Biochemist: The target is a LuxR-family regulatory protein from Actinomycetes.

Target sequence: MHRPAMAGTRQLTPDVPGQRHSHDITTALFSRDELAMLSLFAEGWCVTTIARRLSMSDRTVRRRSRMLCDRLNASSIIQVVAWAARRGLI

Starting nanobody: EVQLVESGGGLVQPGGSLRLSCAASGFTFDFLAMSWVRQAPGKGLEWIGRIVGIDITYYNPSLKSLVTISRDNSKNTLYLQMNSLRAEDTATYYCARGGYSSDRGQGIWGQGTTVTVSS

Structure prediction before any mutation:
Amino acid sequence: MHRPAMAGTRQLTPDVPGQRHSHDITTALFSRDELAMLSLFAEGWCVTTIARRLSMSDRTVRRRSRMLCDRLNASSIIQVVAWAARRGLI
Amino acid sequence: EVQLVESGGGLVQPGGSLRLSCAASGFTFDFLAMSWVRQAPGKGLEWIGRIVGIDITYYNPSLKSLVTISRDNSKNTLYLQMNSLRAEDTATYYCARGGYSSDRGQGIWGQGTTVTVSS
Repeated sequence: MHRPAMAGTRQLTPDVPGQRHSHDITTALFSRDELAMLSLFAEGWCVTTIARRLSMSDRTVRRRSRMLCDRLNASSIIQVVAWAARRGLI
Repeated sequence: EVQLVESGGGLVQPGGSLRLSCAASGFTFDFLAMSWVRQAPGKGLEWIGRIVGIDITYYNPSLKSLVTISRDNSKNTLYLQMNSLRAEDTATYYCARGGYSSDRGQGIWGQGTTVTVSS
């Protein structure tokens, strides 16, 4: 079930003819907490509100956002949100 | 082939409750966000809410106290529980794949199930 296919690059897994299984299997690449944070960003909430809603500090929200950006090689959390929304994850 | 099939609609008295189901097939349901929308006769689409992951829900604020969205991944089924129904809740209810599918031309939608709230 595990796959190393996520390379932390501009894309998580490209569409490859005859290969569709690993992308669906990798839909667990965001934890529940990461999905919750991305969803709140998608609702337009600021870091302070997101932090309160998730019972964490502003610093922790910013740190985890940076980690998500690094993992997807994205310049901002907005790019991660857009990527996730296009794939129907949020 | 991807399908979403809603069921559970029907005639219900004001103040009543109803649980709608949406059976999904043809795609990996487990981690995709799912949403419910409705359309009252003669009106536009109204977003009800969505579920992200297994249990993270977001609702239209005007409906939040009346509805609950849940899912059972082992049955590939999405649910909408509705309580304290009023005549204005008469509508066709649709499930949709994705959290932001608001246009029937772009997303994967079911055929709808009709709920009529009448004395």

All structures and binding outcomes here are computed, not measured.

How would the binder fare with L to Y at position 32, numbering each chain sequentially?

Structural biologist: Likely far better than the start, so this becomes the best design so far. In CDR1, leucine rests against target G88, while the larger tyrosine also reaches L89, which may seat the loop better. Binder V52 and Y58 gain contacts with target S39, and binder I54 takes over from I56 against target R32.

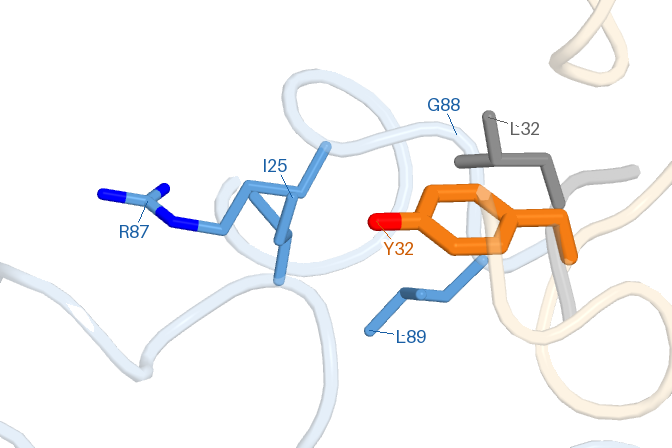
L to Y at position 32 near target G88 and L89, with the old side chain gray, the new one orange and target residues blue. Here and below, any dashes link polar atoms that lie close in one sampled model; the text follows the consensus of the predictions, so the two can differ.

Biochemist: Would A to Y at position 33 mature affinity?

Structural biologist: No, predicted affinity erodes sharply. The alanine lies against I90, the target's last residue, and shares a backbone hydrogen bond with target G88. The mutant cannot be placed reliably, suggesting that there is no room for a ring where the backbones meet.

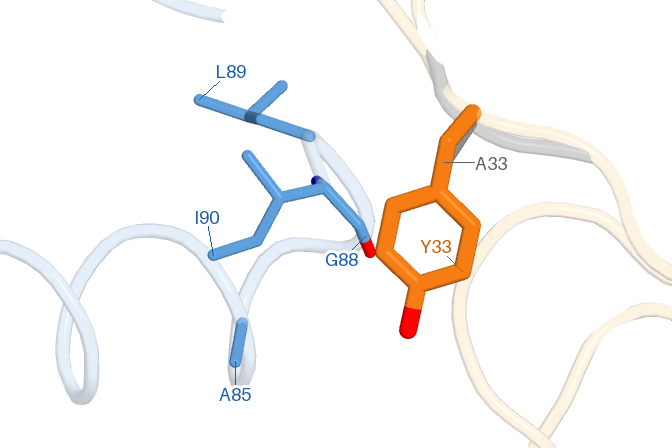
A to Y at position 33, laid onto the earlier pose, with target G88, L89 and I90.

Biochemist: What is your estimate for F to Q at position 31?

Structural biologist: It preserves binding, by this estimate. Phenylalanine leans on target A28, whereas glutamine only grazes that area, and binder A33 adds a backbone hydrogen bond to target L89. The ring seems dispensable, but without a gain, phenylalanine stays.

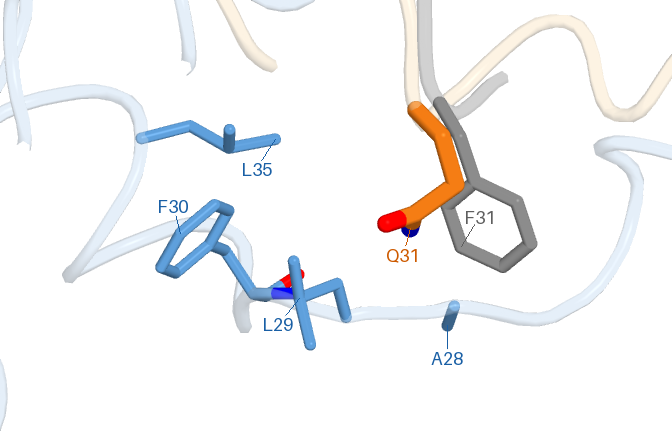
F to Q at position 31, with target A28, L29, F30 and L35.

Biochemist: Would G to D at position 99 leave binding unaffected?

Structural biologist: No, predicted binding drops steeply. This CDR3 glycine makes a backbone hydrogen bond with target I90, and with aspartate no dependable pose emerges. A charged side chain probably obstructs that close approach.

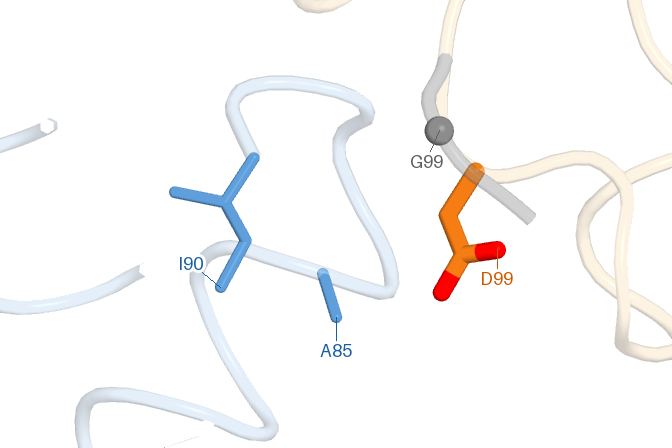
G to D at position 99, laid onto the earlier pose, with target A85 and I90.

Biochemist: Could Y to I at position 100 give a tighter hold?

Structural biologist: No, a much looser hold is expected. Tyrosine lies against target A85 and I90. Isoleucine keeps the A85 contact, but the binder shifts, and the backbone bond to target I90 passes from binder G99 to position 100. New contacts from binder F31 and R50 apparently cannot compensate.

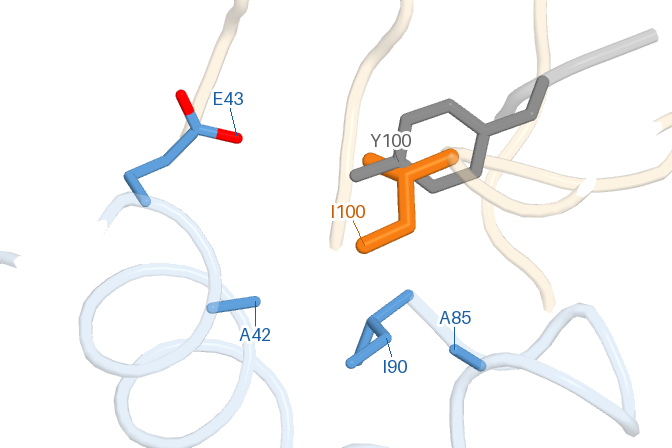
Y to I at position 100, the old binder laid onto the new pose, with target A85 and I90.

Biochemist: What's the verdict on Y to R at position 100?

Structural biologist: Unfavorable, with much weaker predicted binding. Arginine touches target A85 and forms a salt bridge with E43, but gives up the packing against I90. The binder moves and its G99 again loses the backbone bond, so the ring may help hold CDR3 in place.

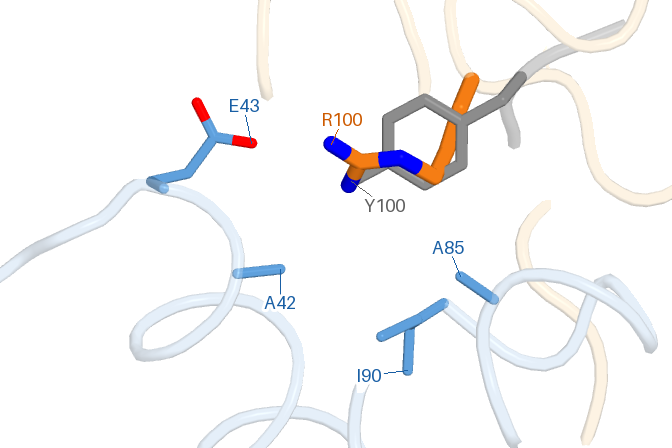
Y to R at position 100, with target E43, A85 and I90.

Biochemist: How would G to A at position 53 compare with the best design so far?

Structural biologist: Likely better, and it is carried forward. This CDR2 glycine has no consistent contact, while alanine meets target R32 and L35, its methyl plausibly filling a small gap. Binder D30 gains a salt bridge to target R32, binder F31 settles against that same arginine, and binder Y32 reaches target D24.

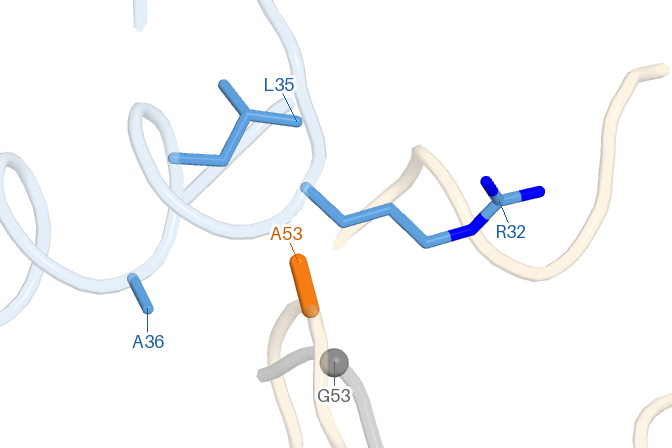
G to A at position 53, with target R32, L35 and A36.

Biochemist: Would F to Y at position 31 count as affinity maturation?

Structural biologist: No, computed affinity stays flat, and phenylalanine remains. Either ring now touches target T27, R32 and L35. Tyrosine adds target S31, while binder Y32 loses its packing against target D24. The hydroxyl appears merely tolerated.

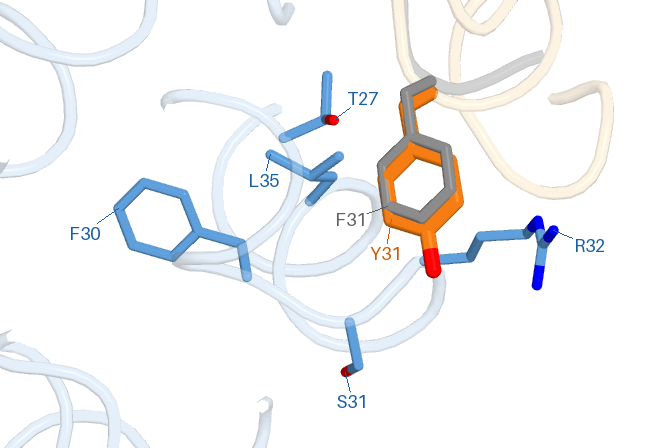
F to Y at position 31, with target T27, S31, R32 and L35.

Biochemist: Does Y to T at position 100 strengthen, weaken or preserve binding?

Structural biologist: It weakens it greatly, by this estimate, and leaves no trustworthy pose. Threonine is probably too small to span target A85 and I90. Together with isoleucine and arginine, it points to a need for tyrosine's broad, flat shape.

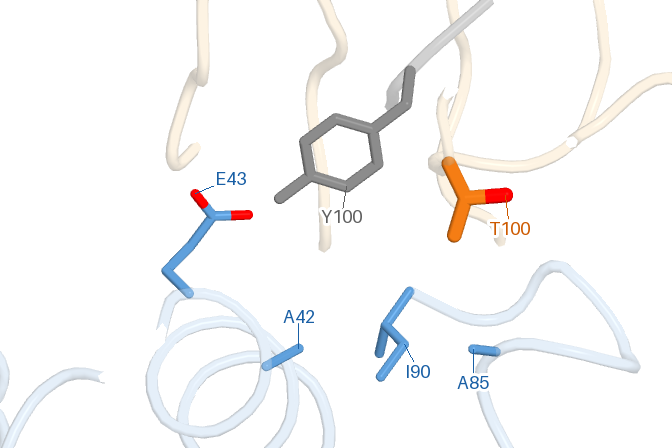
Y to T at position 100, with target A85 and I90.

Biochemist: Is it true that A to V at position 33 leaves binding unchanged?

Structural biologist: No, binding is predicted to fall a long way, with no convincing placement on the target. Valine adds just two methyl groups, so alanine's space beside target G88 and I90 looks very tight.

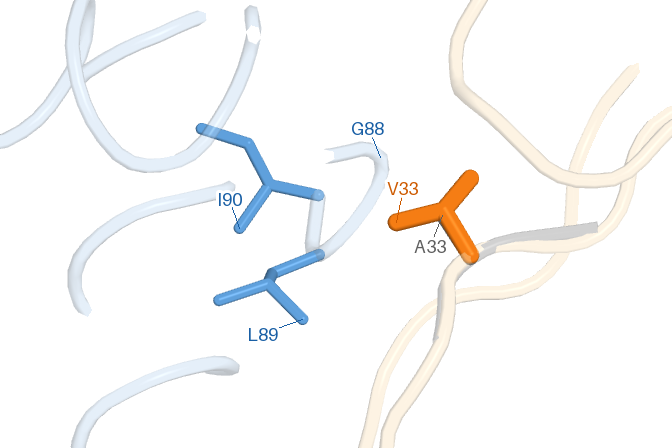
A to V at position 33, laid onto the earlier pose, with target G88, L89 and I90.

Biochemist: Could Y to T at position 32 tighten the hold?

Structural biologist: No, the modelled hold is far looser. In the best design so far, this tyrosine hydrogen-bonds to target D24 and T26 and lies against D24, T27, G88 and L89. Threonine touches target I90 instead, in a different pose. It is presumably too short to link those two stretches of the target.

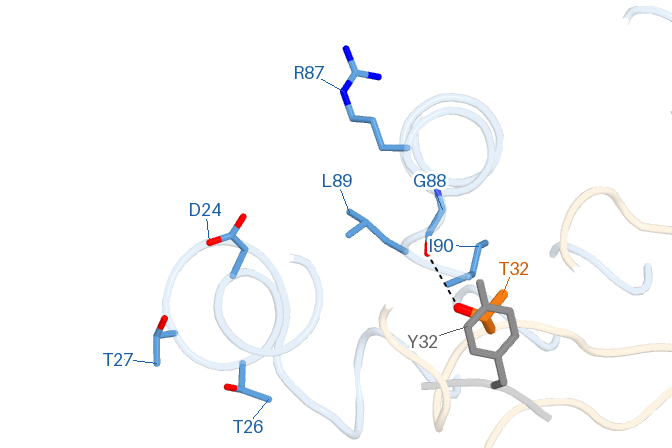
Y to T at position 32, with target D24, T26, T27, G88, L89 and I90.

Biochemist: What's the binding verdict on Y to R at position 58?

Structural biologist: Unfavorable, as computed binding is much weaker. Tyrosine covers target S39, L40 and E43 and hydrogen-bonds to S39. Arginine keeps only E43, with a salt bridge, and binder I54 comes away from target R32. The charge pair seems a poor substitute for a ring lying along the helix.

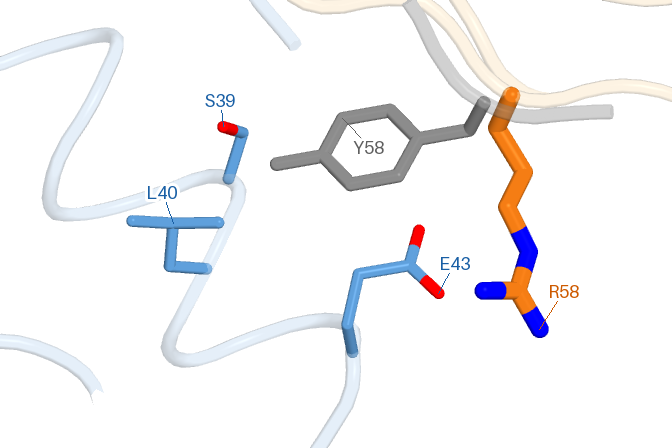
Y to R at position 58, with target S39, L40 and E43.

Biochemist: How would a mutant with Y to Q at position 32 fare?

Structural biologist: Likely far worse than the best design so far. Glutamine trades the ring's contacts for a hydrogen bond to the backbone of target L89. The binder shifts and picks up contacts with target R32, A36 and R53, but its F31 leaves target T27 and its A33 loses target G88 and I90. The tyrosine may therefore position its neighbours too.

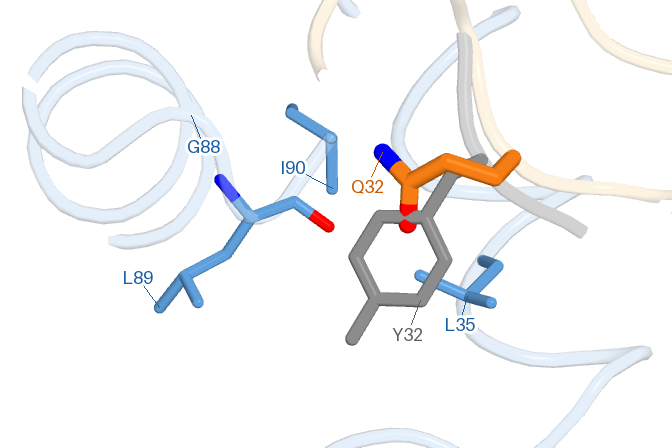
Y to Q at position 32, the old binder laid onto the new pose, with target G88, L89 and I90.

Biochemist: Is G to N at position 98 an affinity-maturing replacement?

Structural biologist: No, it is expected to erode affinity severely, and the pose becomes uncertain. The glycine only brushes target G88, so contacts alone don't explain this. CDR3 may need glycine's small size or backbone freedom here.

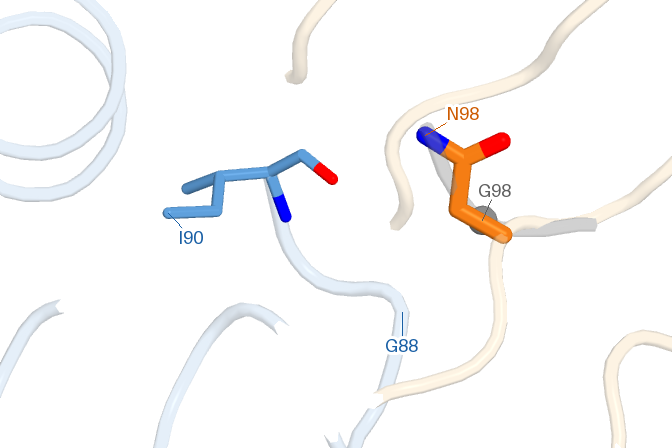
G to N at position 98, laid onto the earlier pose, with target G88 and I90.

Biochemist: What is your best estimate for I to Y at position 56?

Structural biologist: Binding is preserved, by this estimate, so isoleucine stays. Both touch target A36, and tyrosine extends to target L40 and L54. Covering more surface brings no evident benefit here.

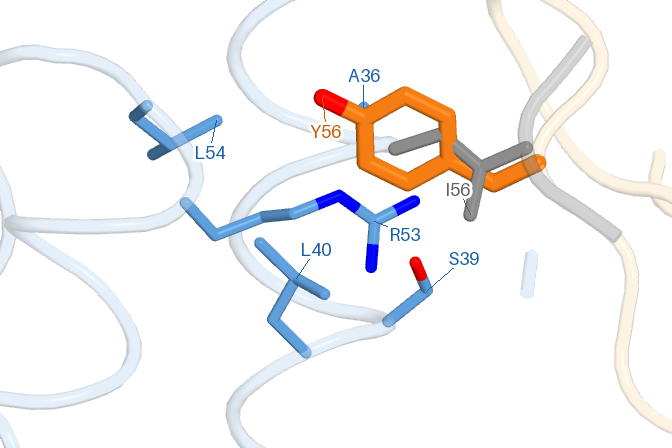
I to Y at position 56, with target A36, L40 and L54.

Biochemist: Would binding be unaffected by Y to F at position 58?

Structural biologist: No, predicted binding rises, making this the best design so far. Phenylalanine loses the hydrogen bond to target S39 but still covers S39, L40 and E43, while binder I56 swaps target A36 for R53. The ring appears to be what matters, and the hydroxyl may cost more to strip of water than its bond repays.

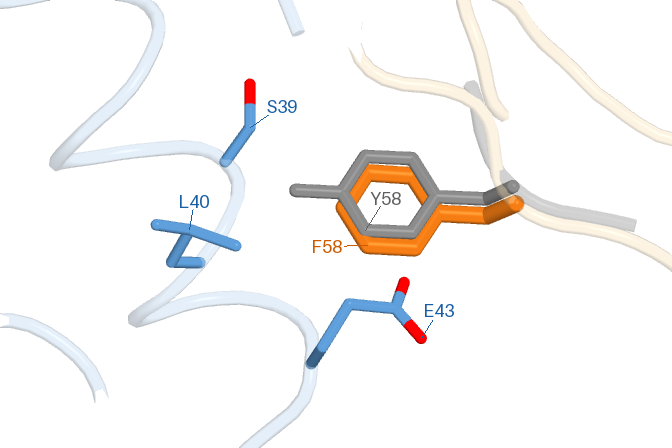
Y to F at position 58, with target S39, L40 and E43.

Biochemist: Could V to T at position 52 give a firmer hold?

Structural biologist: No, the predicted hold is much looser. Valine sits against target S39 and I90, whereas threonine only skims S39. Binder A53 loses target R32 and L35, although binder R50 gains a hydrogen bond to the backbone of target S39. The two side chains are similar in shape, so polarity is the likely problem.

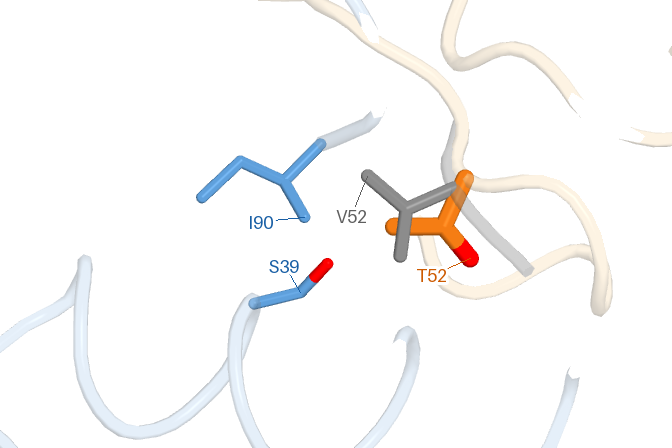
V to T at position 52, with target S39 and I90.

Biochemist: Which design ranks best overall?

Structural biologist: The one combining L to Y at position 32, G to A at position 53 and Y to F at position 58. It is predicted to bind far better than the start, with a confidently modelled interface.

Its sequence: EVQLVESGGGLVQPGGSLRLSCAASGFTFDFYAMSWVRQAPGKGLEWIGRIVAIDITFYNPSLKSLVTISRDNSKNTLYLQMNSLRAEDTATYYCARGGYSSDRGQGIWGQGTTVTVSS

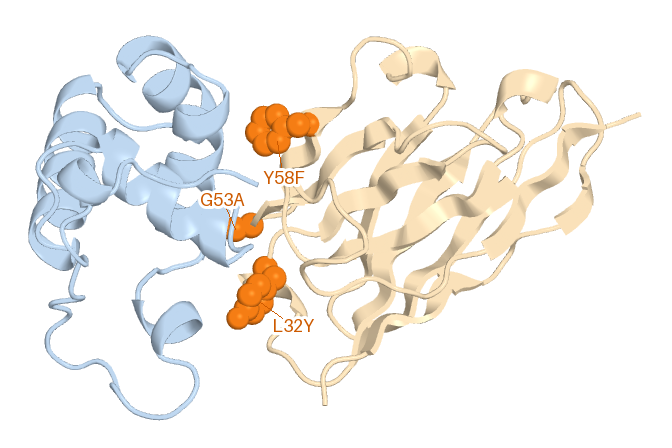
The whole final complex, target pale blue and binder pale orange, with side chains that differ from the start as orange spheres.

Biochemist: What does this target want from a binder?

Structural biologist: The predictions favor a close fit around the target's C-terminal end, with backbone hydrogen bonds from binder A33 to target G88 and from binder G99 to target I90. That goes with keeping alanine at binder position 33 and glycine at 98 and 99, flanked by tyrosines at 32 and 100.

Along the target helix from R32 to E43, they favor nonpolar binder side chains: valine at 52, alanine at 53 and phenylalanine at 58. Binder D30 and R50 form salt bridges at either end, though no mutant tests them. Binder positions 31 and 56 tolerate the replacements tried.

The predictions argue against adding bulk at 33, 98 or 99, adding polarity at 52, or giving up the rings at 32, 58 and 100, even in exchange for a new salt bridge or hydrogen bond.